Researcher: The target is a TIR domain-containing protein from Arabidopsis thaliana: MNSSPKMKHDVFISFRSKDTRDNFVSHLCGCLRRKRIKTFLYDELPADERYEESLKAIEVSKISVIVFSENFGDSRWCLDEVVAILKCKEKFGQIVIPVLYHVDPLDIENQTGSFGDAFAKRRDKAEQLQEWKDSFTEAINLPGWSTAYLSDEEMLVNGIAREIENKLLRASRTKISYTKAELTELCGSGLGPFLGFTIKLKDQTDLVVFQRC

The starting nanobody, numbered sequentially along its chain, is: QVQLQESGGGLVQAGGSLKLSCTASGLTFFDYAMGWFRQIARKKREFVASIIWSSGSTNYLDSVKGRFIISRDDAKNTLYLQMNSLKPEDTAVYYCAAGQFRGGGPDPAAYRYWGQGTQVTVSS

Backbone model:
């Protein structure tokens, strides 16, 4: 049976540094790390390793967050990351959370505004261009977050972090064997209010367990 | 193919209670903002209540606050609206809706998927 590779990161964040590194992404990464969520940012790598190691990191991350911003499509790097993330979603069931950061999803879907300009620059790569467009359209149609509906950045960051925390807990709760210490830690972390969970046995028999914390 | 189905509507006397249910096929509610809306004939749909499934955050129309309770059952993938102290003014078709983006709250444009509705009639 072919399973996902061993995970090195809890969260991979795809973002355009020009737009969001020193504001939204900085705050989101800080919030996640205070919760002890292992978060990968490409610019923490040596410059000559960033592109290739970022693509590898996607495959070993439990969750990918895609921060769509005004200039996101201007980076070939960002275009390739979205394709890679959606391939990981299809192949491994990776969780993908789109964040529309001061962008209109219709501009992505209809290829207008800055996204239209970004794709127009690449018309001579027709097959690759179609793959980038299809991947963007798929990503923005996933459940996610948008500044159009929640403009307070502190609330946005906290909401995204809470969703990530809950999804990591659900993935953790499918583990067949927990030690007593692990169960105590999960209950004591404040994750207990988020309902019951399912434990999957190694023989693939599902067991539904409701945990009171 | 995503489908939402409401149930639990009916005729009730003023002061009475009903509990609406919404079930879904083709989606897992955990990833969505969920809402209840209502519509009186020939009027725009009115927001009633919403919940962000993953966080449990709720929002209510002021005139139903304290009387209506939105809730969920993750194991059954079911959304509920407990309606207490019903008034004739609560008479409407009630719709379940699911929103792709969290924080959509009272704006019906934030909700991508809609049920067919269930009639609630409150007699005086």
């Amino acid at each position: 049976m072919n399973s996902s590779p061993k995970m090195k990161h809890d969260v991979f964040i795809s973002f355009r540094s020009k737009d969001t590194r020193d504001n939204f992404v900085s705050h989101l990464c800080g919030c996640l790390r205070r919760k002890r969520i292992k978060t990968f940012l490409y610019d923490e790598l040596p410059a000559d390793e960033r592109y290739e190691e970022s693509l590898k990191a996607i495959e070993v991350s439990k969750i990918s967050v895609i921060v769509f911003s005004e200039n996101f499509g201007d980076s070939r790097w960002c275009l390739d990351e979205v394709v890679a993330i959606l391939k990981c979603k299809e192949k491994f069931g990776q969780i993908v959370i789109p964040v529309l950061y001061h962008v209109d999803p219709l501009d992505i879907e209809n290829q207008t505004g800055s996204f239209g300009d970004a794709f127009a620059k690449r018309r001579d790569k027709a097959e690759q261009l179609q793959e980038w467009k299809d991947s963007f359209t798929e990503a923005i149609n996933l459940p996610g977050w948008s500044t159009a509906y929640l403009s307070d950045e502190e609330m946005l960051v906290n909401g995204i972090a809470r969703e990530i925390e809950n999804k990591l807990l659900r993935a953790s709760r499918t583990k067949i064997s927990y030690t007593k210490a692990e169960l105590t830690e999960l209950c004591g972390s404040g994750l207990g209010p988020f309902l019951g969970f399912t434990i999957k046995l190694k023989d693939q028999t599902d067991l539904v367990v409701f945990q009171r914390c | 193919q995503v489908q939402l189905q409401e149930s639990g509507g009916g005729l009730v006397q003023a002061g009475g209670s009903l509990k609406l249910s919404c079930t879904a096929s083709g989606l897992t509610f955990f990833d969505y903002a969920m809402g209840w809306f209502r519509q009186i004939a020939r009027k725009k749909r009115e927001f009633v209540a919403s919940i962000i499934w993953s966080s449990g955050s709720t929002n209510y129309l002021d005139s139903v606050k304290g009387r209506f309770i939105i809730s969920r059952d993750d194991a059954k993938n079911t959304l509920y609206l407990q309606m207490n102290s019903l008034k004739p003014e609560d008479t409407a078709v009630y719709y379940c809706a699911a929103g792709q983006f969290r924080g959509g709250g009272p704006d019906p444009a934030a909700y991508r998927y809609w049920g067919q509705g269930t009639q609630v009639t409150v007699s005086s």

Modeller: All structures and binding effects here come from computation rather than measurement.

Researcher: Is predicted binding impaired by mutating the binder's Phe101 to Trp?

Modeller: Not at all; it's enhanced. In the CDR3 loop, Phe101 lies against the target's Leu100, Gly144, Trp145, Ser146 and Tyr149. Trp keeps those contacts and also reaches Pro98, so its larger ring probably covers this patch more fully. This becomes the best design so far.

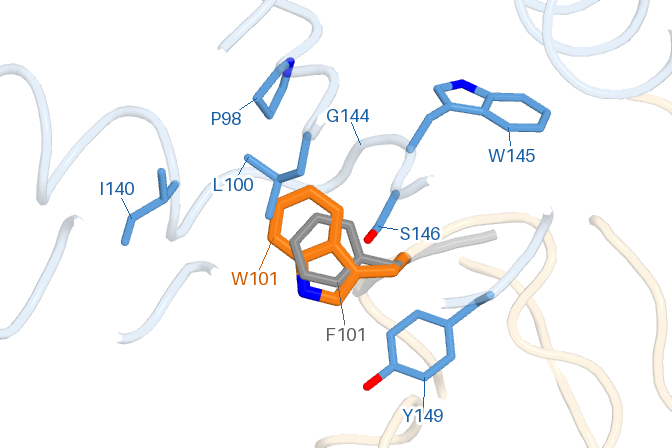
Phe101 to Trp near Pro98, Leu100, Trp145 and Tyr149, with the old side chain gray, the new one orange and target residues blue. The close-ups each come from a single predicted structure, whose polar contacts are dashed; some don't hold up in repeat predictions, and the text doesn't count them.

Researcher: What does Ser57 to Arg, in CDR2, do to predicted affinity?

Modeller: It leaves it about the same. Ser57 has no lasting contact with the target, and the longer Arg only grazes the target's Met155, while the binder's Asp31 loses its packing on target Pro143. The position seems peripheral, and Ser stays.

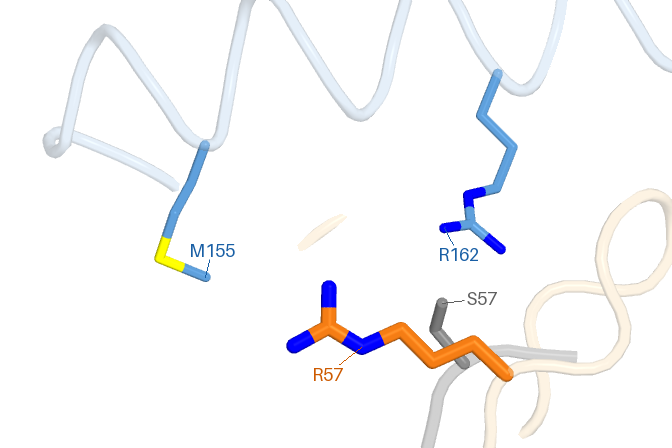
Ser57 to Arg, with target Met155 and Arg162.

Researcher: Would Arg102 to Thr, in CDR3, bind better or worse than the best design so far?

Modeller: Far worse, in the prediction. Arg102 rests on the target's Pro143, Gly144 and Trp145, makes a backbone hydrogen bond with Gly144, and forms a salt bridge with Glu163, though it also sits near the like-charged Lys167. With Thr, no reliable pose emerges. A short, polar side chain may cover this surface poorly.

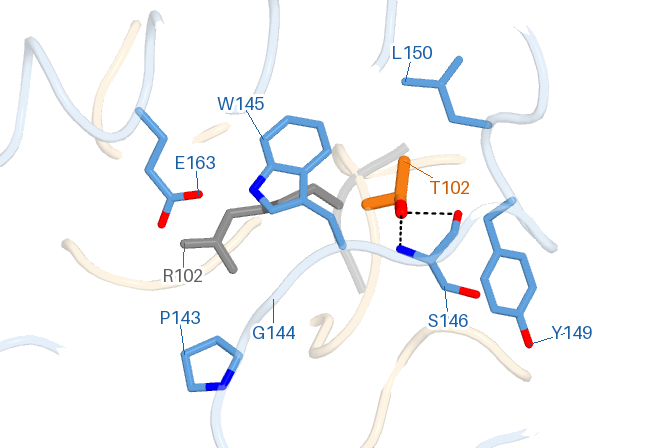
Arg102 to Thr, with target Pro143, Gly144, Trp145 and Glu163.

Researcher: Good or bad for modelled binding: Asp31 to Tyr, in CDR1?

Modeller: Very bad. Asp31 touches the target's Pro143 and forms a salt bridge with its Lys167. Tyr replaces the negative charge with a bulky ring, and the complex can no longer be placed with confidence. Either the lost charge or the added size could be responsible.

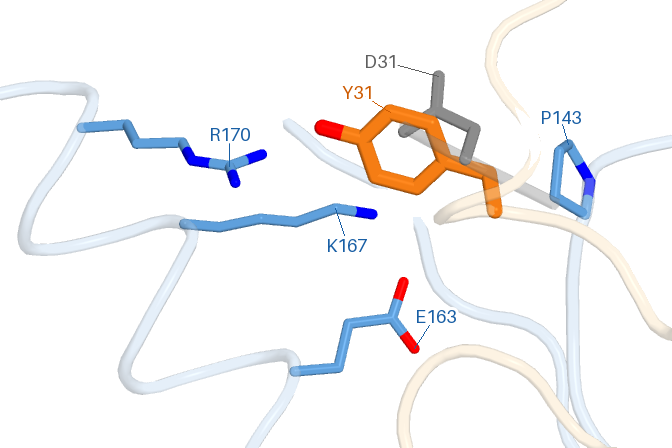
Asp31 to Tyr, with target Pro143, Glu163 and Lys167.

Researcher: Is binding expected to suffer with Trp101 to Thr?

Modeller: Yes, severely, and the binder has no dependable placement. Thr is presumably too small to span the target surface from Pro98 and Leu100 to Tyr149, as Trp does. Together with the first round, this suggests the site favors a large aromatic ring.

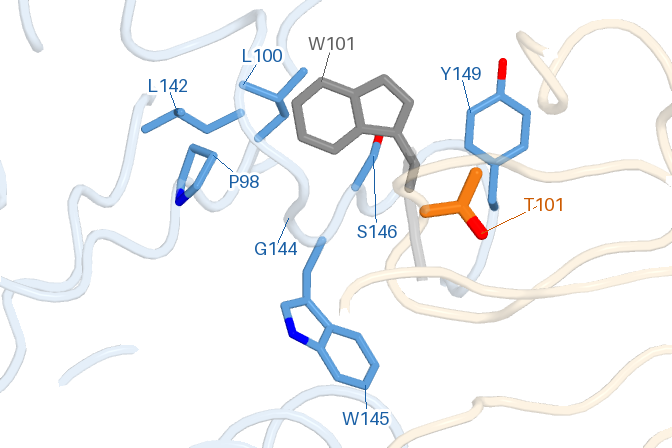
Trp101 to Thr, laid onto the earlier design's pose, with target Pro98, Leu100, Trp145 and Tyr149.

Researcher: What does Gln100 to Thr, in CDR3, do to computed affinity?

Modeller: It reduces it. The binder's Gln100 hydrogen-bonds to the backbone of the target's Ile140 and Leu142, leans on Asn141 and Leu142, and pairs its own backbone with Gly144. The variant's pose is uncertain. Thr can form hydrogen bonds too, but probably lacks the reach of Gln.

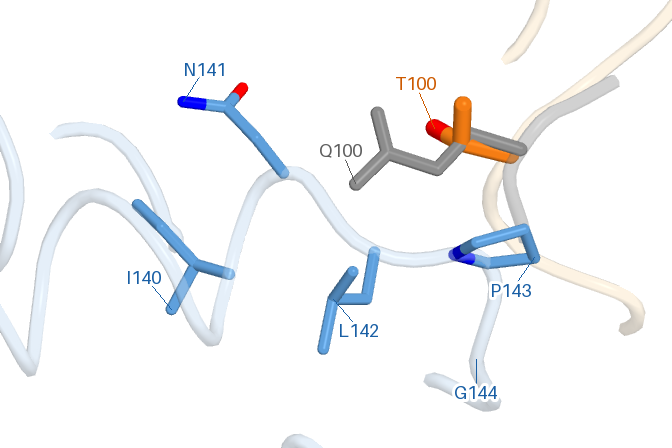
Gln100 to Thr, with target Ile140, Asn141, Leu142 and Gly144.

Researcher: Would Arg102 to Pro bind better or worse than the best design so far?

Modeller: Much worse, by prediction, with no trustworthy pose. Besides giving up Arg's side-chain contacts, Pro has no backbone NH and restricts the loop's shape. Either feature could disrupt the backbone hydrogen bond with the target's Gly144.

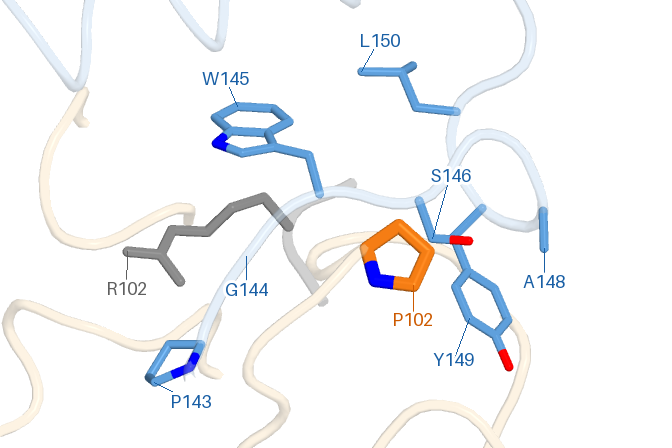
Arg102 to Pro, laid onto the earlier design's pose, with target Pro143, Gly144 and Trp145.

Researcher: Is Gly103 to Asn, in CDR3, good or bad for predicted binding?

Modeller: Very bad. Gly103 only brushes the target's Tyr149, yet with Asn the binder finds no convincing position. So faint a contact doesn't explain the loss. Gly may allow a backbone turn, or a close approach, that a side chain hinders.

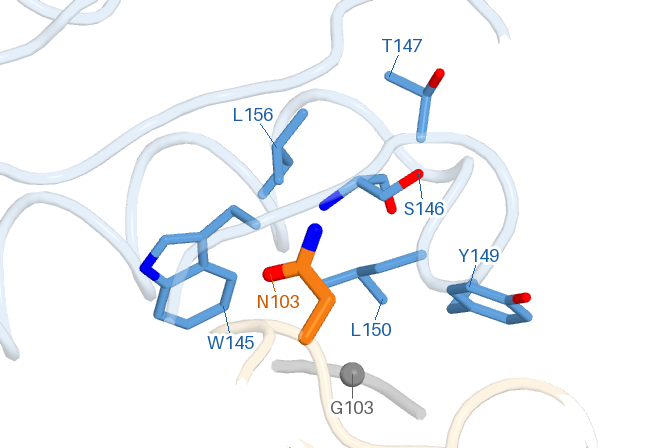
Gly103 to Asn, laid onto the earlier design's pose, with target Trp145, Tyr149 and Leu150.

Researcher: Does Tyr32 to Leu, in CDR1, impair modelled binding?

Modeller: Yes, greatly. Tyr32 lies against the target's Pro143, and flat aromatic rings often pair well with proline. Leu is hydrophobic but lacks that flat face, which may be why the variant's docking is unresolved.

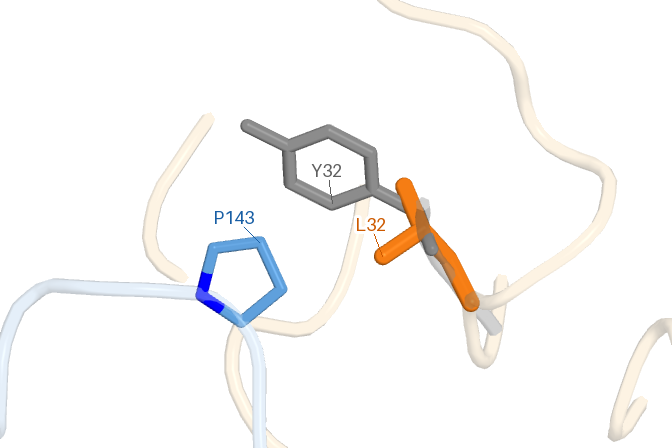
Tyr32 to Leu, with target Pro143.

Researcher: How does Arg102 to Gln affect expected affinity?

Modeller: It hardly changes. Gln keeps the backbone bond with the target's Gly144 and the packing on Trp145, but loses the packing on Pro143 and Gly144, the Glu163 salt bridge and the like-charge pairing with Lys167. Meanwhile the binder's Ser54 gains a hydrogen bond to the target's Gly159 backbone and contact with Glu163. The salt bridge therefore looks dispensable, though with no net gain Arg stays.

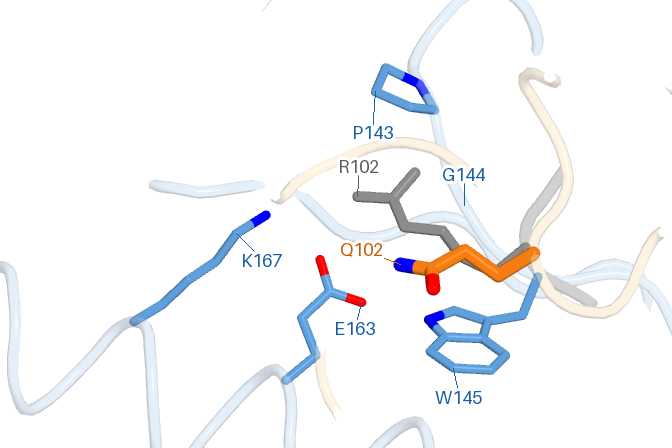
Arg102 to Gln, with target Gly144, Trp145, Glu163 and Lys167.

Researcher: Would Gln100 to Tyr do better or worse than the best design so far?

Modeller: Predicted binding is far worse, and the pose is in doubt. Tyr has length, but its rigid ring probably cannot reproduce Gln's hydrogen bonds to the backbone of target Ile140 and Leu142. With Thr also weaker, a slender, flexible amide seems to suit this spot.

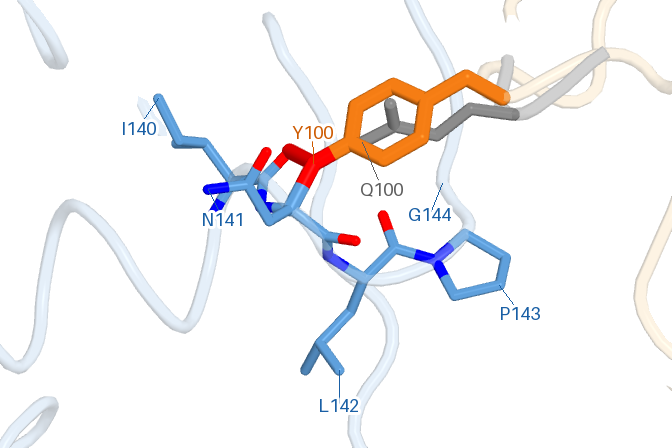
Gln100 to Tyr, with target Ile140, Asn141, Leu142 and Gly144.

Researcher: Good or bad for computed binding: Gly103 to Thr?

Modeller: Very bad, with no credible arrangement of the complex. As with Asn, losing Gly's light touch on the target's Tyr149 hardly accounts for it. Both results suggest that the loop needs Gly's flexibility or small size.

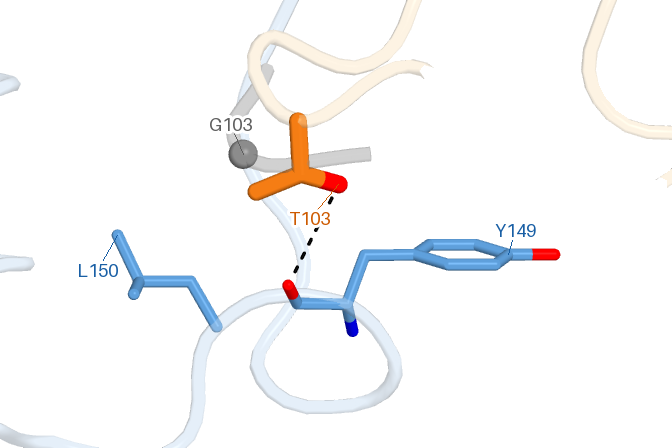
Gly103 to Thr, with target Tyr149 and Leu150.

Researcher: Is predicted binding weakened by Asp107 to Leu, in CDR3?

Modeller: No, it's preserved. Asp107 sits against the target's Tyr149, and Leu, similar in shape but uncharged, does the same. The charge appears unimportant here, but Leu brings no clear benefit, so Asp is retained.

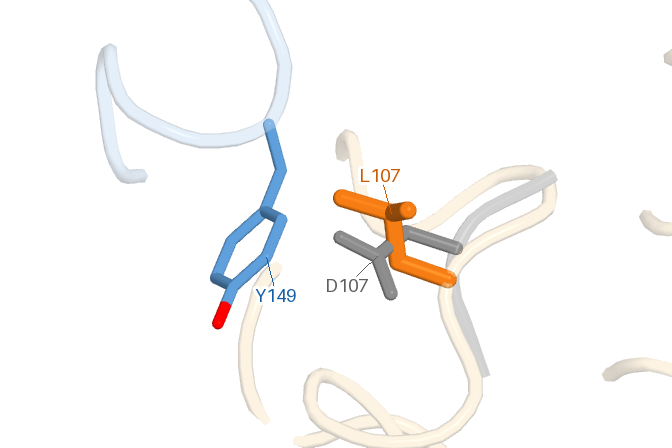
Asp107 to Leu, with target Tyr149.

Researcher: And what does Asp107 to Gly do to modelled affinity?

Modeller: It cuts it sharply, leaving the binder's position unclear. Gly offers no side chain to the target's Tyr149 and may also loosen the loop. Since Leu is tolerated, some bulk probably matters more than charge.

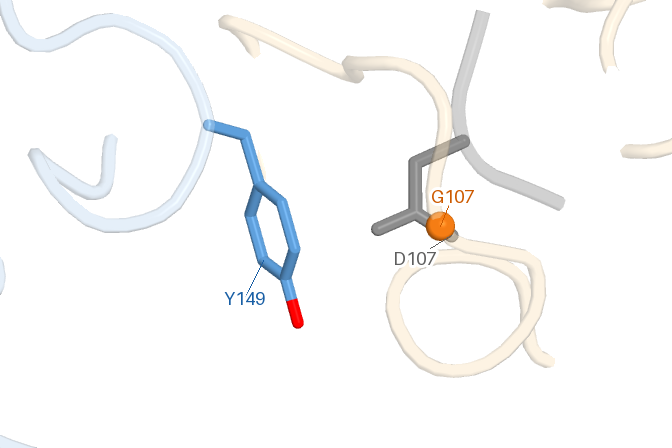
Asp107 to Gly, with target Tyr149.

Researcher: Would Asp31 to Trp bind better or worse than the best design so far?

Modeller: It's predicted to be far worse, with no settled pose. Like Tyr, Trp cannot form the salt bridge with the target's Lys167, and it may crowd Pro143. Both replacements are large and neutral, so charge and size remain entangled.

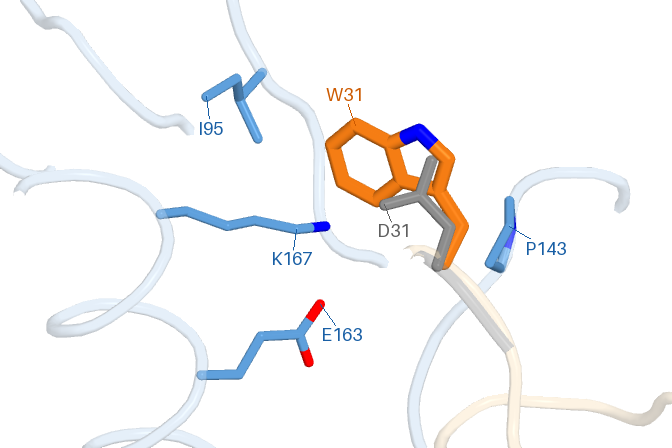
Asp31 to Trp, laid onto the earlier design's pose, with target Pro143, Glu163 and Lys167.

Researcher: Is Tyr32 to Val good or bad for expected binding?

Modeller: Very bad, and the modelled complex is unreliable. Val is even smaller than Leu and likewise has no ring to lay on the target's Pro143. Hydrophobicity alone seems insufficient here.

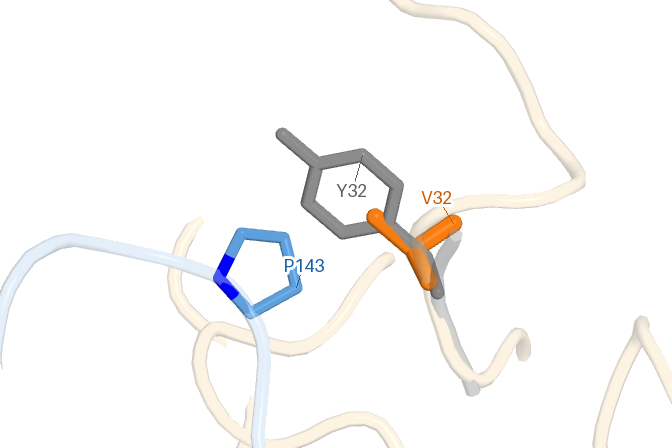
Tyr32 to Val, with target Pro143.

Researcher: Does Ala110 to Met, in CDR3, harm computed binding?

Modeller: Yes, badly. Ala110 tucks its methyl group against the target's Tyr149, whereas the Met variant has no well-defined pose. The longer side chain may not fit where the loop meets that ring.

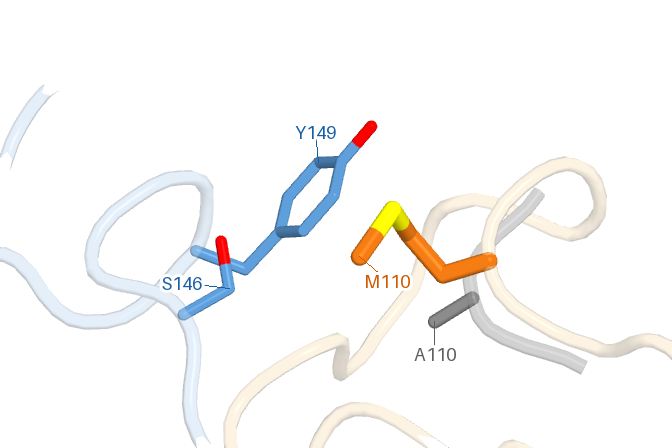
Ala110 to Met, with target Ser146 and Tyr149.

Researcher: What does Arg102 to Ile do to predicted affinity?

Modeller: It raises it greatly, and this becomes the best design so far. Ile keeps the backbone bond with the target's Gly144 and packs on Gly144 and Trp145, giving up Pro143, the Glu163 salt bridge and the like charge near Lys167. Elsewhere, the binder's Ala109 gains contact with target Tyr149, while its Asp31, Gln100 and Trp101 stop packing on target Pro143, Leu142 and Pro98, respectively.

The contacts alone don't explain so large a gain. Gln also removes the charge without helping, and Thr shares Ile's branching yet fares far worse. The likeliest inference is that this surface favors a nonpolar side chain of sufficient size, on a backbone that can still hydrogen-bond.

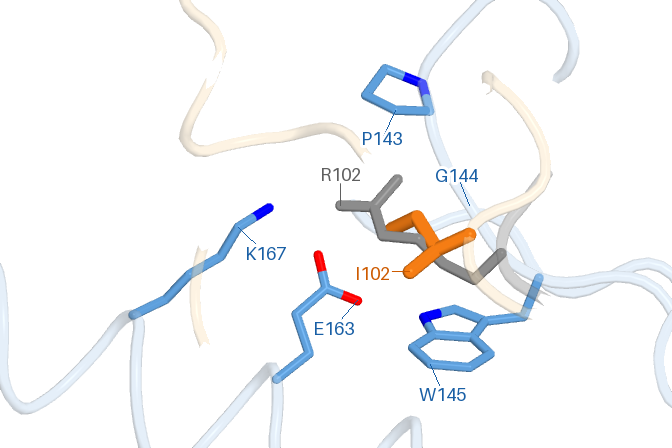
Arg102 to Ile, with target Gly144, Trp145, Glu163 and Lys167.

Researcher: Which design is best overall?

Modeller: The one combining Phe101 to Trp with Arg102 to Ile. It is predicted to bind far better than the starting design, with a confidently modelled interface: QVQLQESGGGLVQAGGSLKLSCTASGLTFFDYAMGWFRQIARKKREFVASIIWSSGSTNYLDSVKGRFIISRDDAKNTLYLQMNSLKPEDTAVYYCAAGQWIGGGPDPAAYRYWGQGTQVTVSS

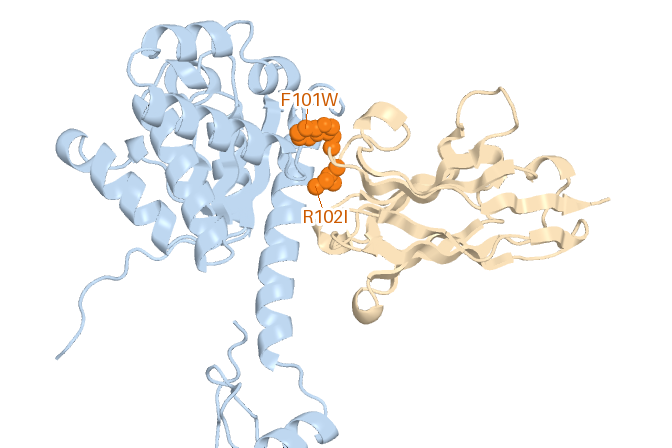
The final complex, with the target pale blue, the binder pale orange, and the side chains of Trp101 and Ile102 as orange spheres.

Researcher: What does this target want from a binder?

Modeller: The predictions favor a CDR3 fitted closely along the target's stretch from Ile140 to Tyr149. On the binder, that means Gln100 for hydrogen bonds to the target's backbone, a large aromatic at 101, preferably Trp, nonpolar Ile at 102, and Gly at 103. Around the target's Tyr149, they favor an Asp- or Leu-sized side chain at binder position 107 and a small Ala at 110.

In CDR1, they favor keeping Tyr32 on the target's Pro143 and Asp31 paired with its Lys167. The binder's Phe30, Ser55, Asp74 and Arg112 also contact the target, but their preferences are untested.

The changes to avoid, by these predictions, are bulky aromatics at 31 or 100, aliphatic replacements at 32, Thr anywhere from 100 to 103, Pro at 102, Asn at 103, Gly at 107 and a long side chain at 110.